The surface this antibody Fv covers on the Clostridium flagellar assembly factor FliW combines a short acidic helix, hydrophobic side chains on nearby strands, and a loop bearing a histidine.

Target sequence: MKVTFKKGLPGLDEYKDYEIQEIEGGEEFKLLQCNEKKELGLVIISPFQVEKEYEIKITDEIIKNLSITSPEDVLVYSTVTLNSDPKKITANLRAPILINVHTGLAEQLITENEKYKIKHPIFKG

Starting antibody: VH: QVQLVQSGAEVKKPGASVKVSCKAFGYDFNLQAIHWVRQAPGQGLEWVGWILPYDGQINYAQKFQGRVTMTRDTSISTAYMELSRLRSDDTAVYYCARRDPTDTGLRIWGQGTMVTVSS VL: DIQMTQSPSSVSASVGDRVTIACRASESIYKFLNWYQQRPGKAPQLLIYAASNLASGVPSRFSGSGSGTDFTLTINSLQPEDFATYYCQQSLGFTRTFGGGTKLEIK

A model of the two together, with the target as the first chain:
């Protein structure tokens, strides 16, 4: 799936065009690969696979910016910080990436819900 | 043409589970959420939940949380709704439905699957 | 969950009548309100989306209005095929809620 961040990702503002790719092995992780820089890729996971009752509010501004017709058209991903120890692999549940599946438009937002952490463990041992 | 075709009627005993299928035709199955809506005999419509087939993201109505599981098999363009620990008041017609990309409402509906729960 | 209250629960009317059906949300849903028509033994059919937009193929005698918490469906010059049950549905956010329905019966 081709994905466009009109505002770029925070800290990566100059890179706007990405592609979601499967990762070999049939795992829940995906790769958000930058099309403009081969070395730039982010590992992502659905936050609903990490936190089953994960909640997110989509503001009117996000609806406008991403051309959202309905929220069920929105993919939600969290970036992953990898570690050789599986117990130390974390997902950023505080800053989800929203993608409109029909337009490919995307934006990363900061949730106001303080129960979600930047370094939320994915695997509980 | 865009079409949703559901599995046939089911008769179950209380405490059992049921799994209803919904096969999609005529569009990219991955890119449209499938909603499930039920209707008990003589009663109104009740939304059960939706699944987005692209990666299996789900949302359930609070009433069904813990008893419903929605899944999909993208290789055969089919969505599933499984309801566990069935009770007699789960007797209903179960519909799958989807939006058109430009509408906010459910435009395309399956034919419905009657699920009867009786002892 | 957002509650949807629909009134009346039933109405009797004659062909040619003007009928109005009300739907109220427990909190503001802006214009995220849909209307469905269901004939006996059939799946529901989308009638109106986003409060006031007619779905493709819906006759112009149907109209929807409202925003926020209060919405109406109006049928001008009722026809024999309009005797059915009508449902509103909120579509704000990730969840959906149907109203209880309004059965429109021939007088």
């Amino acid at each position: 799936m081709k994905v466009t961040f009109k505002k770029g990702l925070p800290g990566l503002d100059e890179y706007k065009d990405y592609e979601i790719q499967e990762i070999e092995g049939g795992e829940e992780f995906k790769l958000l690969q930058c099309n403009e820089k081969k070395e730039l890729g982010l590992v992502i996971i659905s936050p609903f696979q990490v936190e089953k009752e994960y909640e997110i509010k989509i503001t009117d501004e996000i609806i406008k910016n991403l051309s959202i017709t309905s929220p069920e058209d929105v993919l939600v991903y969290s970036t992953v910080t990898l570690n050789s120890d599986p117990k130390k692999i974390t997902a950023n549940l505080r800053a989800p990436i929203l993608i409109n599946v029909h337009t490919g438009l995307a934006e990363q937002l900061i949730t106001e819900n303080e129960k979600y952490k930047i370094k939320h463990p994915i695997f509980k041992g | 043409q865009v079409q949703l075709v559901q599995s046939g009627a089911e008769v179950k005993k209380p405490g059992a589970s049921v799994k209803v299928s919904c096969k999609a035709f005529g569009y990219d199955f991955n890119l449209q959420a499938i909603h499930w809506v039920r209707q008990a005999p003589g009663q109104g419509l009740e939304w059960v939940g939706w699944i987005l087939p692209y990666d299996g993201q789900i949302n359930y109505a609070q009433k069904f949380q813990g008893r419903v599981t929605m899944t999909r098999d993208t290789s055969i363009s089919t969505a599933y709704m499984e309801l566990s620990r069935l009770r007699s008041d789960d007797t209903a017609v179960y519909y799958c439905a989807r939006r058109d990309p430009t509408d906010t409402g459910l435009r395309i509906w399956g034919q419905g699957t009657m699920v009867t729960v009786s002892s | 969950d957002i509650q949807m209250t629909q009134s009346p629960s039933s109405v009797s009317a004659s062909v040619g009548d003007r009928v109005t059906i009300a739907c109220r949300a427990s909190e503001s849903i802006y214009k995220f309100l849909n209307w469905y028509q269901q004939r006996p033994g059939k799946a529901p059919q989308l009638l109106i989306y986003a409060a006031s937009n007619l779905a493709s193929g819906v006759p112009s005698r149907f109209s929807g209005s409202g925003s926020g918490t209060d919405f109406t469906l109006t049928i001008n010059s009722l026809q024999p095929e309009d005797f059915a049950t009508y449902y509103c549905q909120q579509s704000l956010g990730f969840t959906r809620t149907f109203g209880g329905g309004t059965k429109l019966e021939i007088k």

All structures and binding changes described here are computed, and none has been measured. Residues are numbered sequentially along each chain, without an antibody numbering scheme. Each step mutates the parent sequence, meaning the best design so far, and is compared with it.

## Step 1: Heavy-chain Gln57→Trp

Heavy-chain Gln57, in CDR-H2, rests against target Phe48 and hydrogen-bonds to the backbone of target Val76. Does Gln57→Trp give FliW a stronger predicted partner?

Prediction: No, a weaker one, so glutamine stays. The variant has no reliable bound structure, but the bulky indole probably cannot reproduce the amide's backbone hydrogen bond.

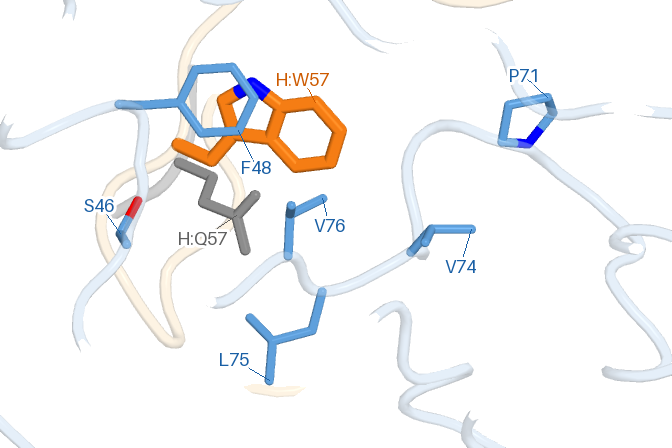
Heavy-chain Gln57→Trp, with the old side chain gray, the new one orange, and target residues including Phe48 and Val76 blue. In every panel, a dashed line is a polar contact in that particular model; some don't hold up in repeat predictions, and the text doesn't count them.

## Step 2: Light-chain Arg96→Tyr

Light-chain Arg96, in CDR-L3, forms a salt bridge with target Glu72 and a hydrogen bond with target Ser70. How does Arg96→Tyr compare with the parent sequence in modelled affinity?

Prediction: It falls short and is dropped. Its placement is uncertain, but neutral tyrosine cannot form a salt bridge with the acidic helix, which likely explains the loss.

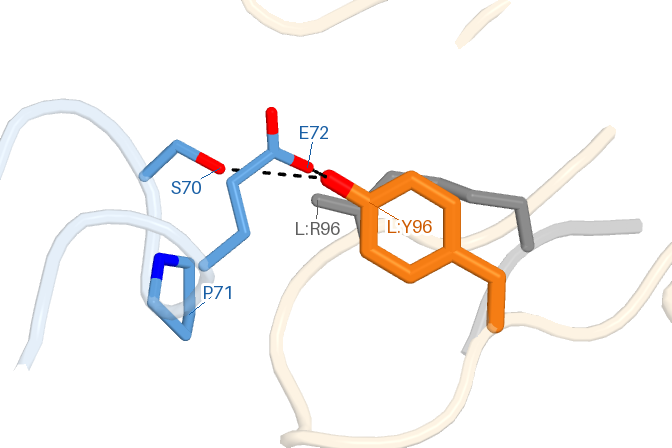
Light-chain Arg96→Tyr beside target Ser70, Pro71 and Glu72.

## Step 3: Heavy-chain Gln57→Leu and Thr104→Val

Heavy-chain Gln57 meets target Phe48 and Val76, while heavy-chain Thr104, in CDR-H3, only grazes target Thr69. If the antibody carried Gln57→Leu and Thr104→Val, would its computed binding get stronger?

Prediction: No, it would weaken, and neither mutation is kept. No dependable structure emerges. Both replace polar groups with hydrocarbon, and losing the glutamine's hydrogen bond is a plausible cause, though their effects cannot be separated.

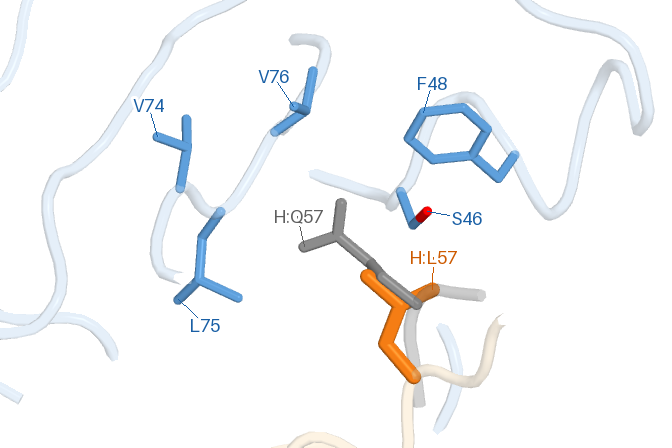
Heavy-chain Gln57→Leu near target Phe48, Leu75 and Val76.

## Step 4: Heavy-chain Arg99→Tyr

Heavy-chain Arg99, in CDR-H3, lies against target Ser70 and Glu72 and forms salt bridges with target Glu72 and Asp73. Does Arg99→Tyr strengthen predicted binding?

Prediction: No, binding gets weaker, so arginine remains. The new contacts are unresolved, but the two acidic residues presumably lose a positive partner.

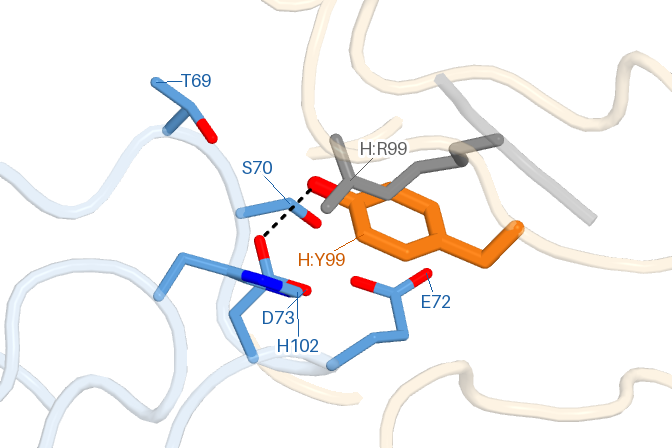
Heavy-chain Arg99→Tyr with target Ser70, Glu72 and Asp73.

## Step 5: Heavy-chain Leu31→Met

Heavy-chain Leu31, in CDR-H1, just brushes target Met1, Val101 and His102. Would Leu31→Met tighten or loosen the modelled grip?

Prediction: Likely neither, and the parent sequence stands. Methionine settles against target Met1 and Val101, but this extra hydrophobic contact seems to add little.

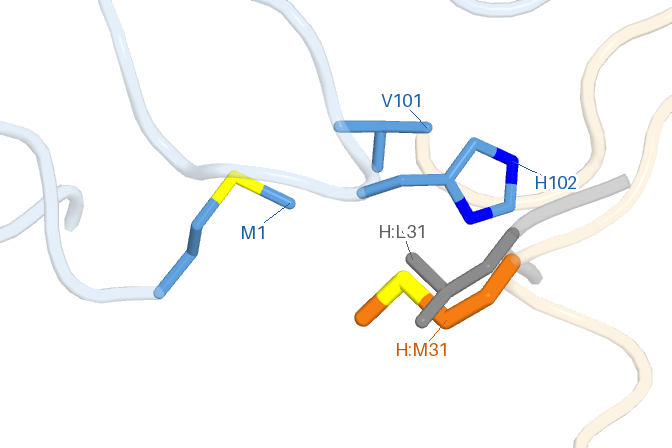
Heavy-chain Leu31→Met near target Met1, Val101 and His102.

## Step 6: Heavy-chain Gln57→Glu

Heavy-chain Gln57→Glu keeps the shape of the side chain that touches target Phe48 and the Val76 backbone, but makes it acidic. Is FliW expected to gain a stronger partner?

Prediction: No, a weaker one, which is set aside. The variant cannot be placed with confidence. Glutamate's side chain cannot donate a hydrogen bond, and together with the tryptophan and leucine variants, this suggests that the position needs its amide.

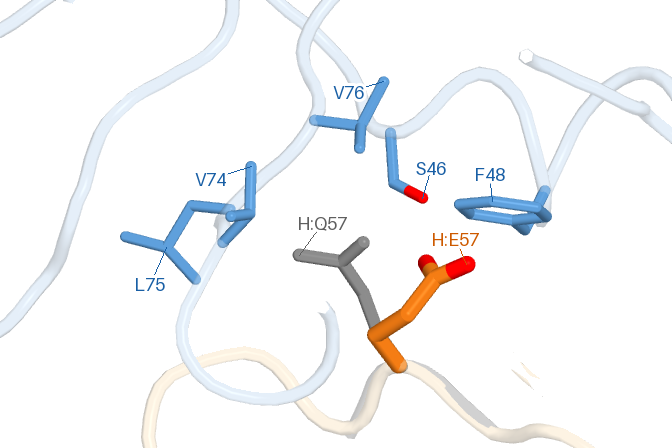
Heavy-chain Gln57→Glu laid onto the earlier design's pose, near target Phe48 and Val76.

## Step 7: Light-chain Gly93→Val

Light-chain Gly93, in CDR-L3, makes only glancing contact with target Pro71. How does the predicted affinity of Gly93→Val compare with that of the parent sequence?

Prediction: It is lower, so glycine stays. There is no trustworthy structure to explain why, although a branched side chain might crowd the proline or strain the loop.

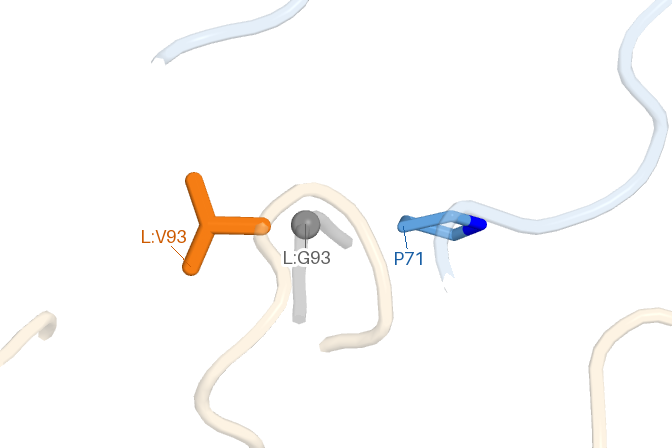
Light-chain Gly93→Val beside target Pro71.

## Step 8: Heavy-chain Arg99→Gln and light-chain Phe94→Tyr

Heavy-chain Arg99 pairs with target Glu72 and Asp73, and light-chain Phe94, in CDR-L3, nestles against target Ile56, Ile58 and Pro71. With Arg99→Gln and Phe94→Tyr, would modelled binding get stronger?

Prediction: No, it would weaken, and both are discarded. The bound arrangement is unclear. Removing the charge could be responsible, as could bringing a hydroxyl to a hydrophobic patch.

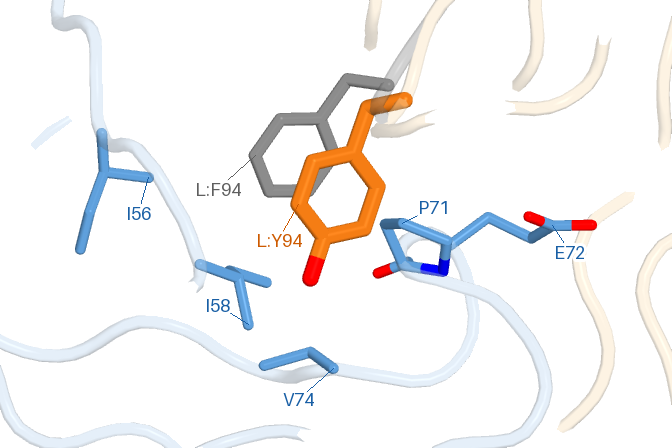
Light-chain Phe94→Tyr laid onto the earlier design's pose, with target Ile56, Ile58 and Pro71.

## Step 9: Heavy-chain Leu31→Lys and Gln32→Tyr

In CDR-H1, heavy-chain Leu31 skims target Met1, Val101 and His102, while heavy-chain Gln32 touches and hydrogen-bonds to that histidine. Do Leu31→Lys and Gln32→Tyr together strengthen computed binding?

Prediction: Yes, by a large margin, and both enter the parent sequence. Lysine makes a backbone hydrogen bond with target His102, and tyrosine lies against the same residue. Heavy-chain Arg99 gains a hydrogen bond to that histidine and contact with target Thr69, while heavy-chain His35 now presses on target Glu72. The pair may seat the surrounding loops better, but neither mutation alone can be credited here.

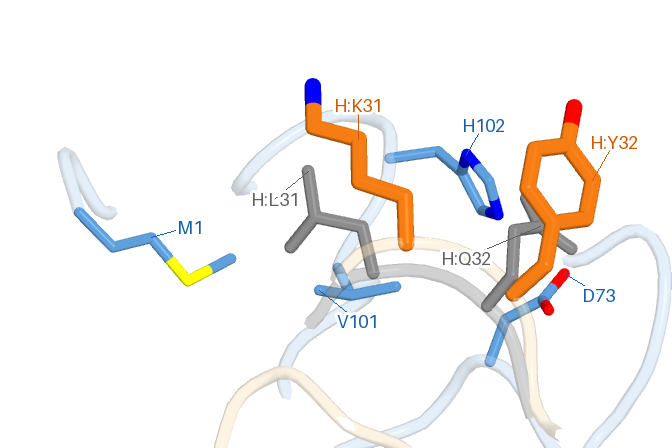
Heavy-chain Leu31→Lys and Gln32→Tyr near target Val101 and His102.

## Step 10: Heavy-chain Tyr32→Phe and Tyr54→Phe

Heavy-chain Tyr32 touches target His102, and heavy-chain Tyr54, in CDR-H2, covers target Met1, Leu75 and Val101. Would Tyr32→Phe with Tyr54→Phe tighten or loosen the predicted grip?

Prediction: Loosen it greatly, so both tyrosines stay. The rings keep their contacts, but heavy-chain Arg99 loses its hold on target Thr69 and His102. At least one hydroxyl may help organize the nearby polar network.

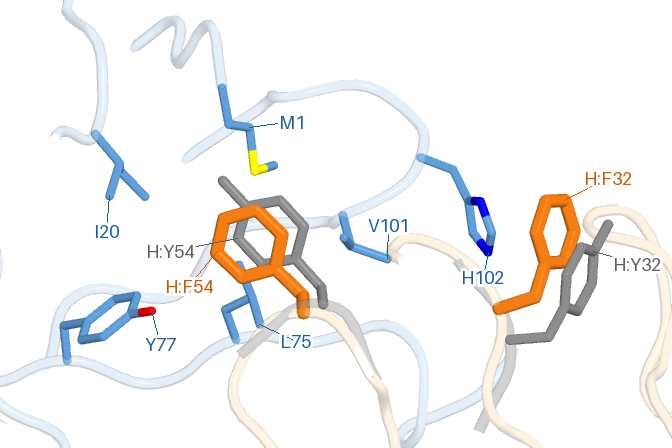
Heavy-chain Tyr32→Phe and Tyr54→Phe with target Met1, Leu75, Val101 and His102.

## Step 11: Heavy-chain Leu52→Trp

Heavy-chain Leu52, in CDR-H2, sits against Leu75 on a target strand. Does Leu52→Trp make the antibody a stronger partner in the model?

Prediction: No, a far weaker one, and leucine is retained. No convincing bound structure results, perhaps because the space is too small for an indole.

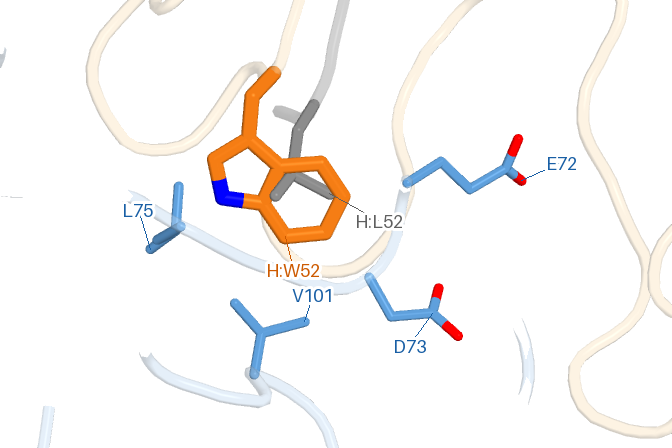
Heavy-chain Leu52→Trp near target Glu72, Asp73, Leu75 and Val101.

## Step 12: Heavy-chain Asp55→Asn

Heavy-chain Asp55, in CDR-H2, hydrogen-bonds to target Tyr77. How does Asp55→Asn compare with the parent sequence in computed affinity?

Prediction: It outperforms the parent sequence and is carried forward. Asparagine gives up that hydrogen bond and leans on target Leu75. A neutral amide is probably easier than a charge to accommodate beside this hydrophobic residue.

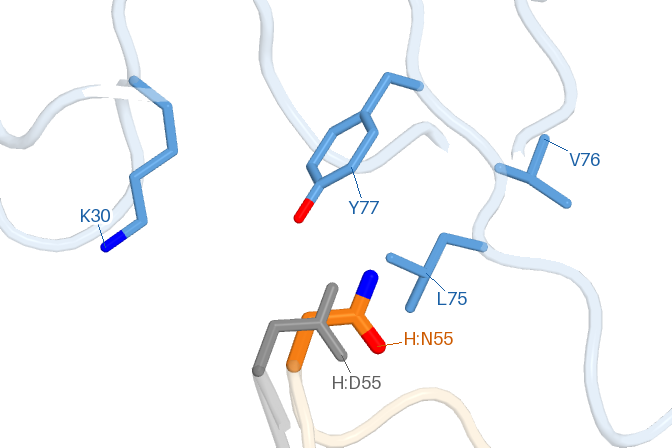
Heavy-chain Asp55→Asn beside target Leu75 and Tyr77.

## Step 13: Heavy-chain Ala33→Gly

Heavy-chain Ala33, in CDR-H1, fits against target Glu72. If the antibody carried Ala33→Gly, would predicted binding get stronger?

Prediction: No, it would weaken, so alanine stays. Glycine hardly reaches the glutamate, which also loses its salt bridge with heavy-chain Arg99. The methyl group may hold the glutamate in position.

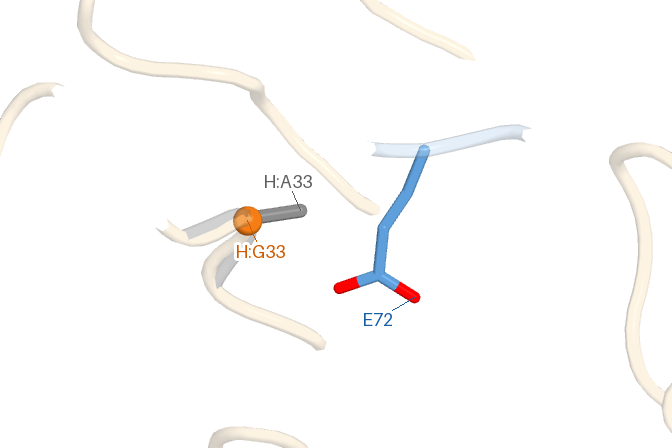
Heavy-chain Ala33→Gly next to target Glu72.

## Step 14: Light-chain Tyr30→Arg

Light-chain Tyr30, in CDR-L1, has no lasting contact with FliW. Does Tyr30→Arg strengthen modelled binding?

Prediction: Yes, and the mutation joins the parent sequence. Arginine forms a salt bridge with Asp60 on a target helix, which apparently outweighs a lost contact between heavy-chain Thr104 and target Ser70.

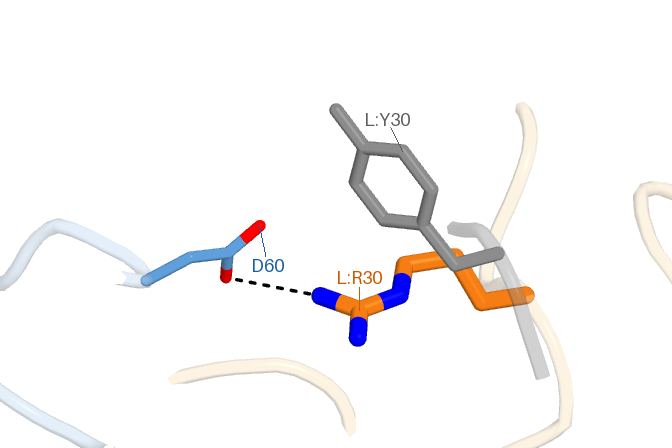
Light-chain Tyr30→Arg with target Asp60.

## Step 15: Heavy-chain Tyr54→Leu

Heavy-chain Tyr54 spans target Met1, Leu75 and Val101. Would Tyr54→Leu tighten or loosen the computed grip?

Prediction: Loosen it sharply, so tyrosine remains. Leucine reaches only target Leu75, and heavy-chain Gln57 loses its own contact with that residue. The patch seems to need the breadth of a ring.

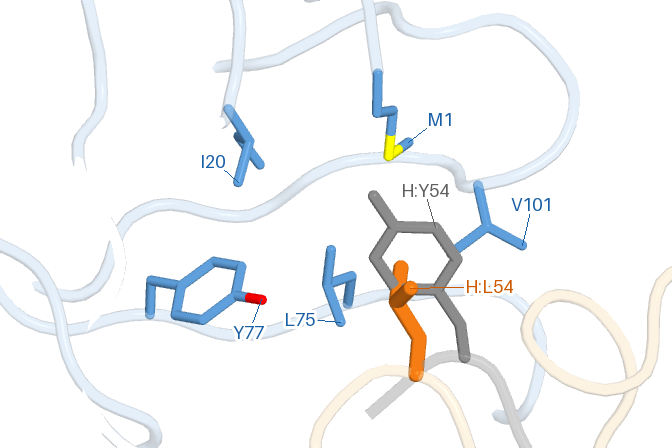
Heavy-chain Tyr54→Leu near target Met1, Leu75 and Val101.

## Step 16: Heavy-chain Lys31→Leu

Heavy-chain Lys31 touches target Val101 and makes a backbone hydrogen bond with target His102. Does Lys31→Leu, restoring the starting residue, give FliW a stronger predicted partner?

Prediction: No, a weaker one, so lysine is kept. Leucine preserves both interactions, and heavy-chain Thr104 regains contact with target Ser70, so the contacts do not explain the result. Since methionine and leucine perform alike in step 5, lysine's charge may be what suits this acidic site.

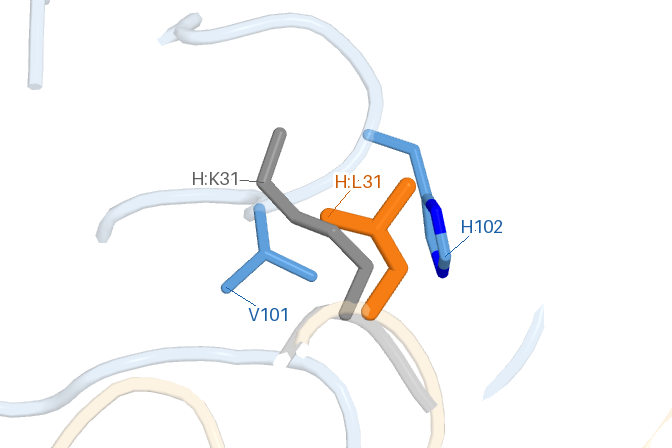
Heavy-chain Lys31→Leu beside target Val101 and His102.

## What FliW asks of a binder

The best design carries heavy-chain Leu31→Lys, Gln32→Tyr and Asp55→Asn with light-chain Tyr30→Arg, and it is predicted to bind far better than the starting antibody.

Final sequence: VH: QVQLVQSGAEVKKPGASVKVSCKAFGYDFNKYAIHWVRQAPGQGLEWVGWILPYNGQINYAQKFQGRVTMTRDTSISTAYMELSRLRSDDTAVYYCARRDPTDTGLRIWGQGTMVTVSS VL: DIQMTQSPSSVSASVGDRVTIACRASESIRKFLNWYQQRPGKAPQLLIYAASNLASGVPSRFSGSGSGTDFTLTINSLQPEDFATYYCQQSLGFTRTFGGGTKLEIK

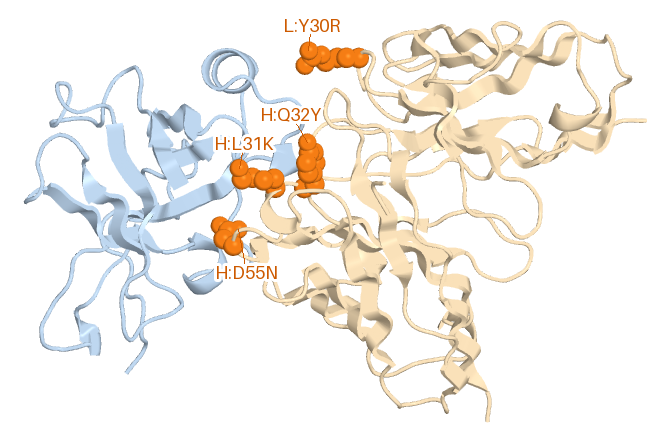
The whole final complex, with FliW pale blue, the antibody pale orange, and side chains that differ from the start as orange spheres.

The predictions favor positive charge facing the target's acidic residues: heavy-chain Arg99 at target Glu72 and Asp73, light-chain Arg96 at target Glu72, and light-chain Arg30 at target Asp60. Heavy-chain Ala33, His35 and Trp50 complete the pocket around target Glu72, while heavy-chain Lys31 and Tyr32 suit the loop carrying target His102.

On the hydrophobic patches, the favored design places aromatic rings, heavy-chain Tyr54 and light-chain Phe94. Along the strand around target Leu75, it uses neutral amides, heavy-chain Asn55 and Gln57.

The predictions argue against acids at those two amide positions, added bulk at heavy-chain Leu52 or light-chain Gly93, and smaller side chains at heavy-chain Ala33 or Tyr54. They also disfavor neutralizing the interface arginines or removing the hydroxyls of heavy-chain Tyr32 and Tyr54 together.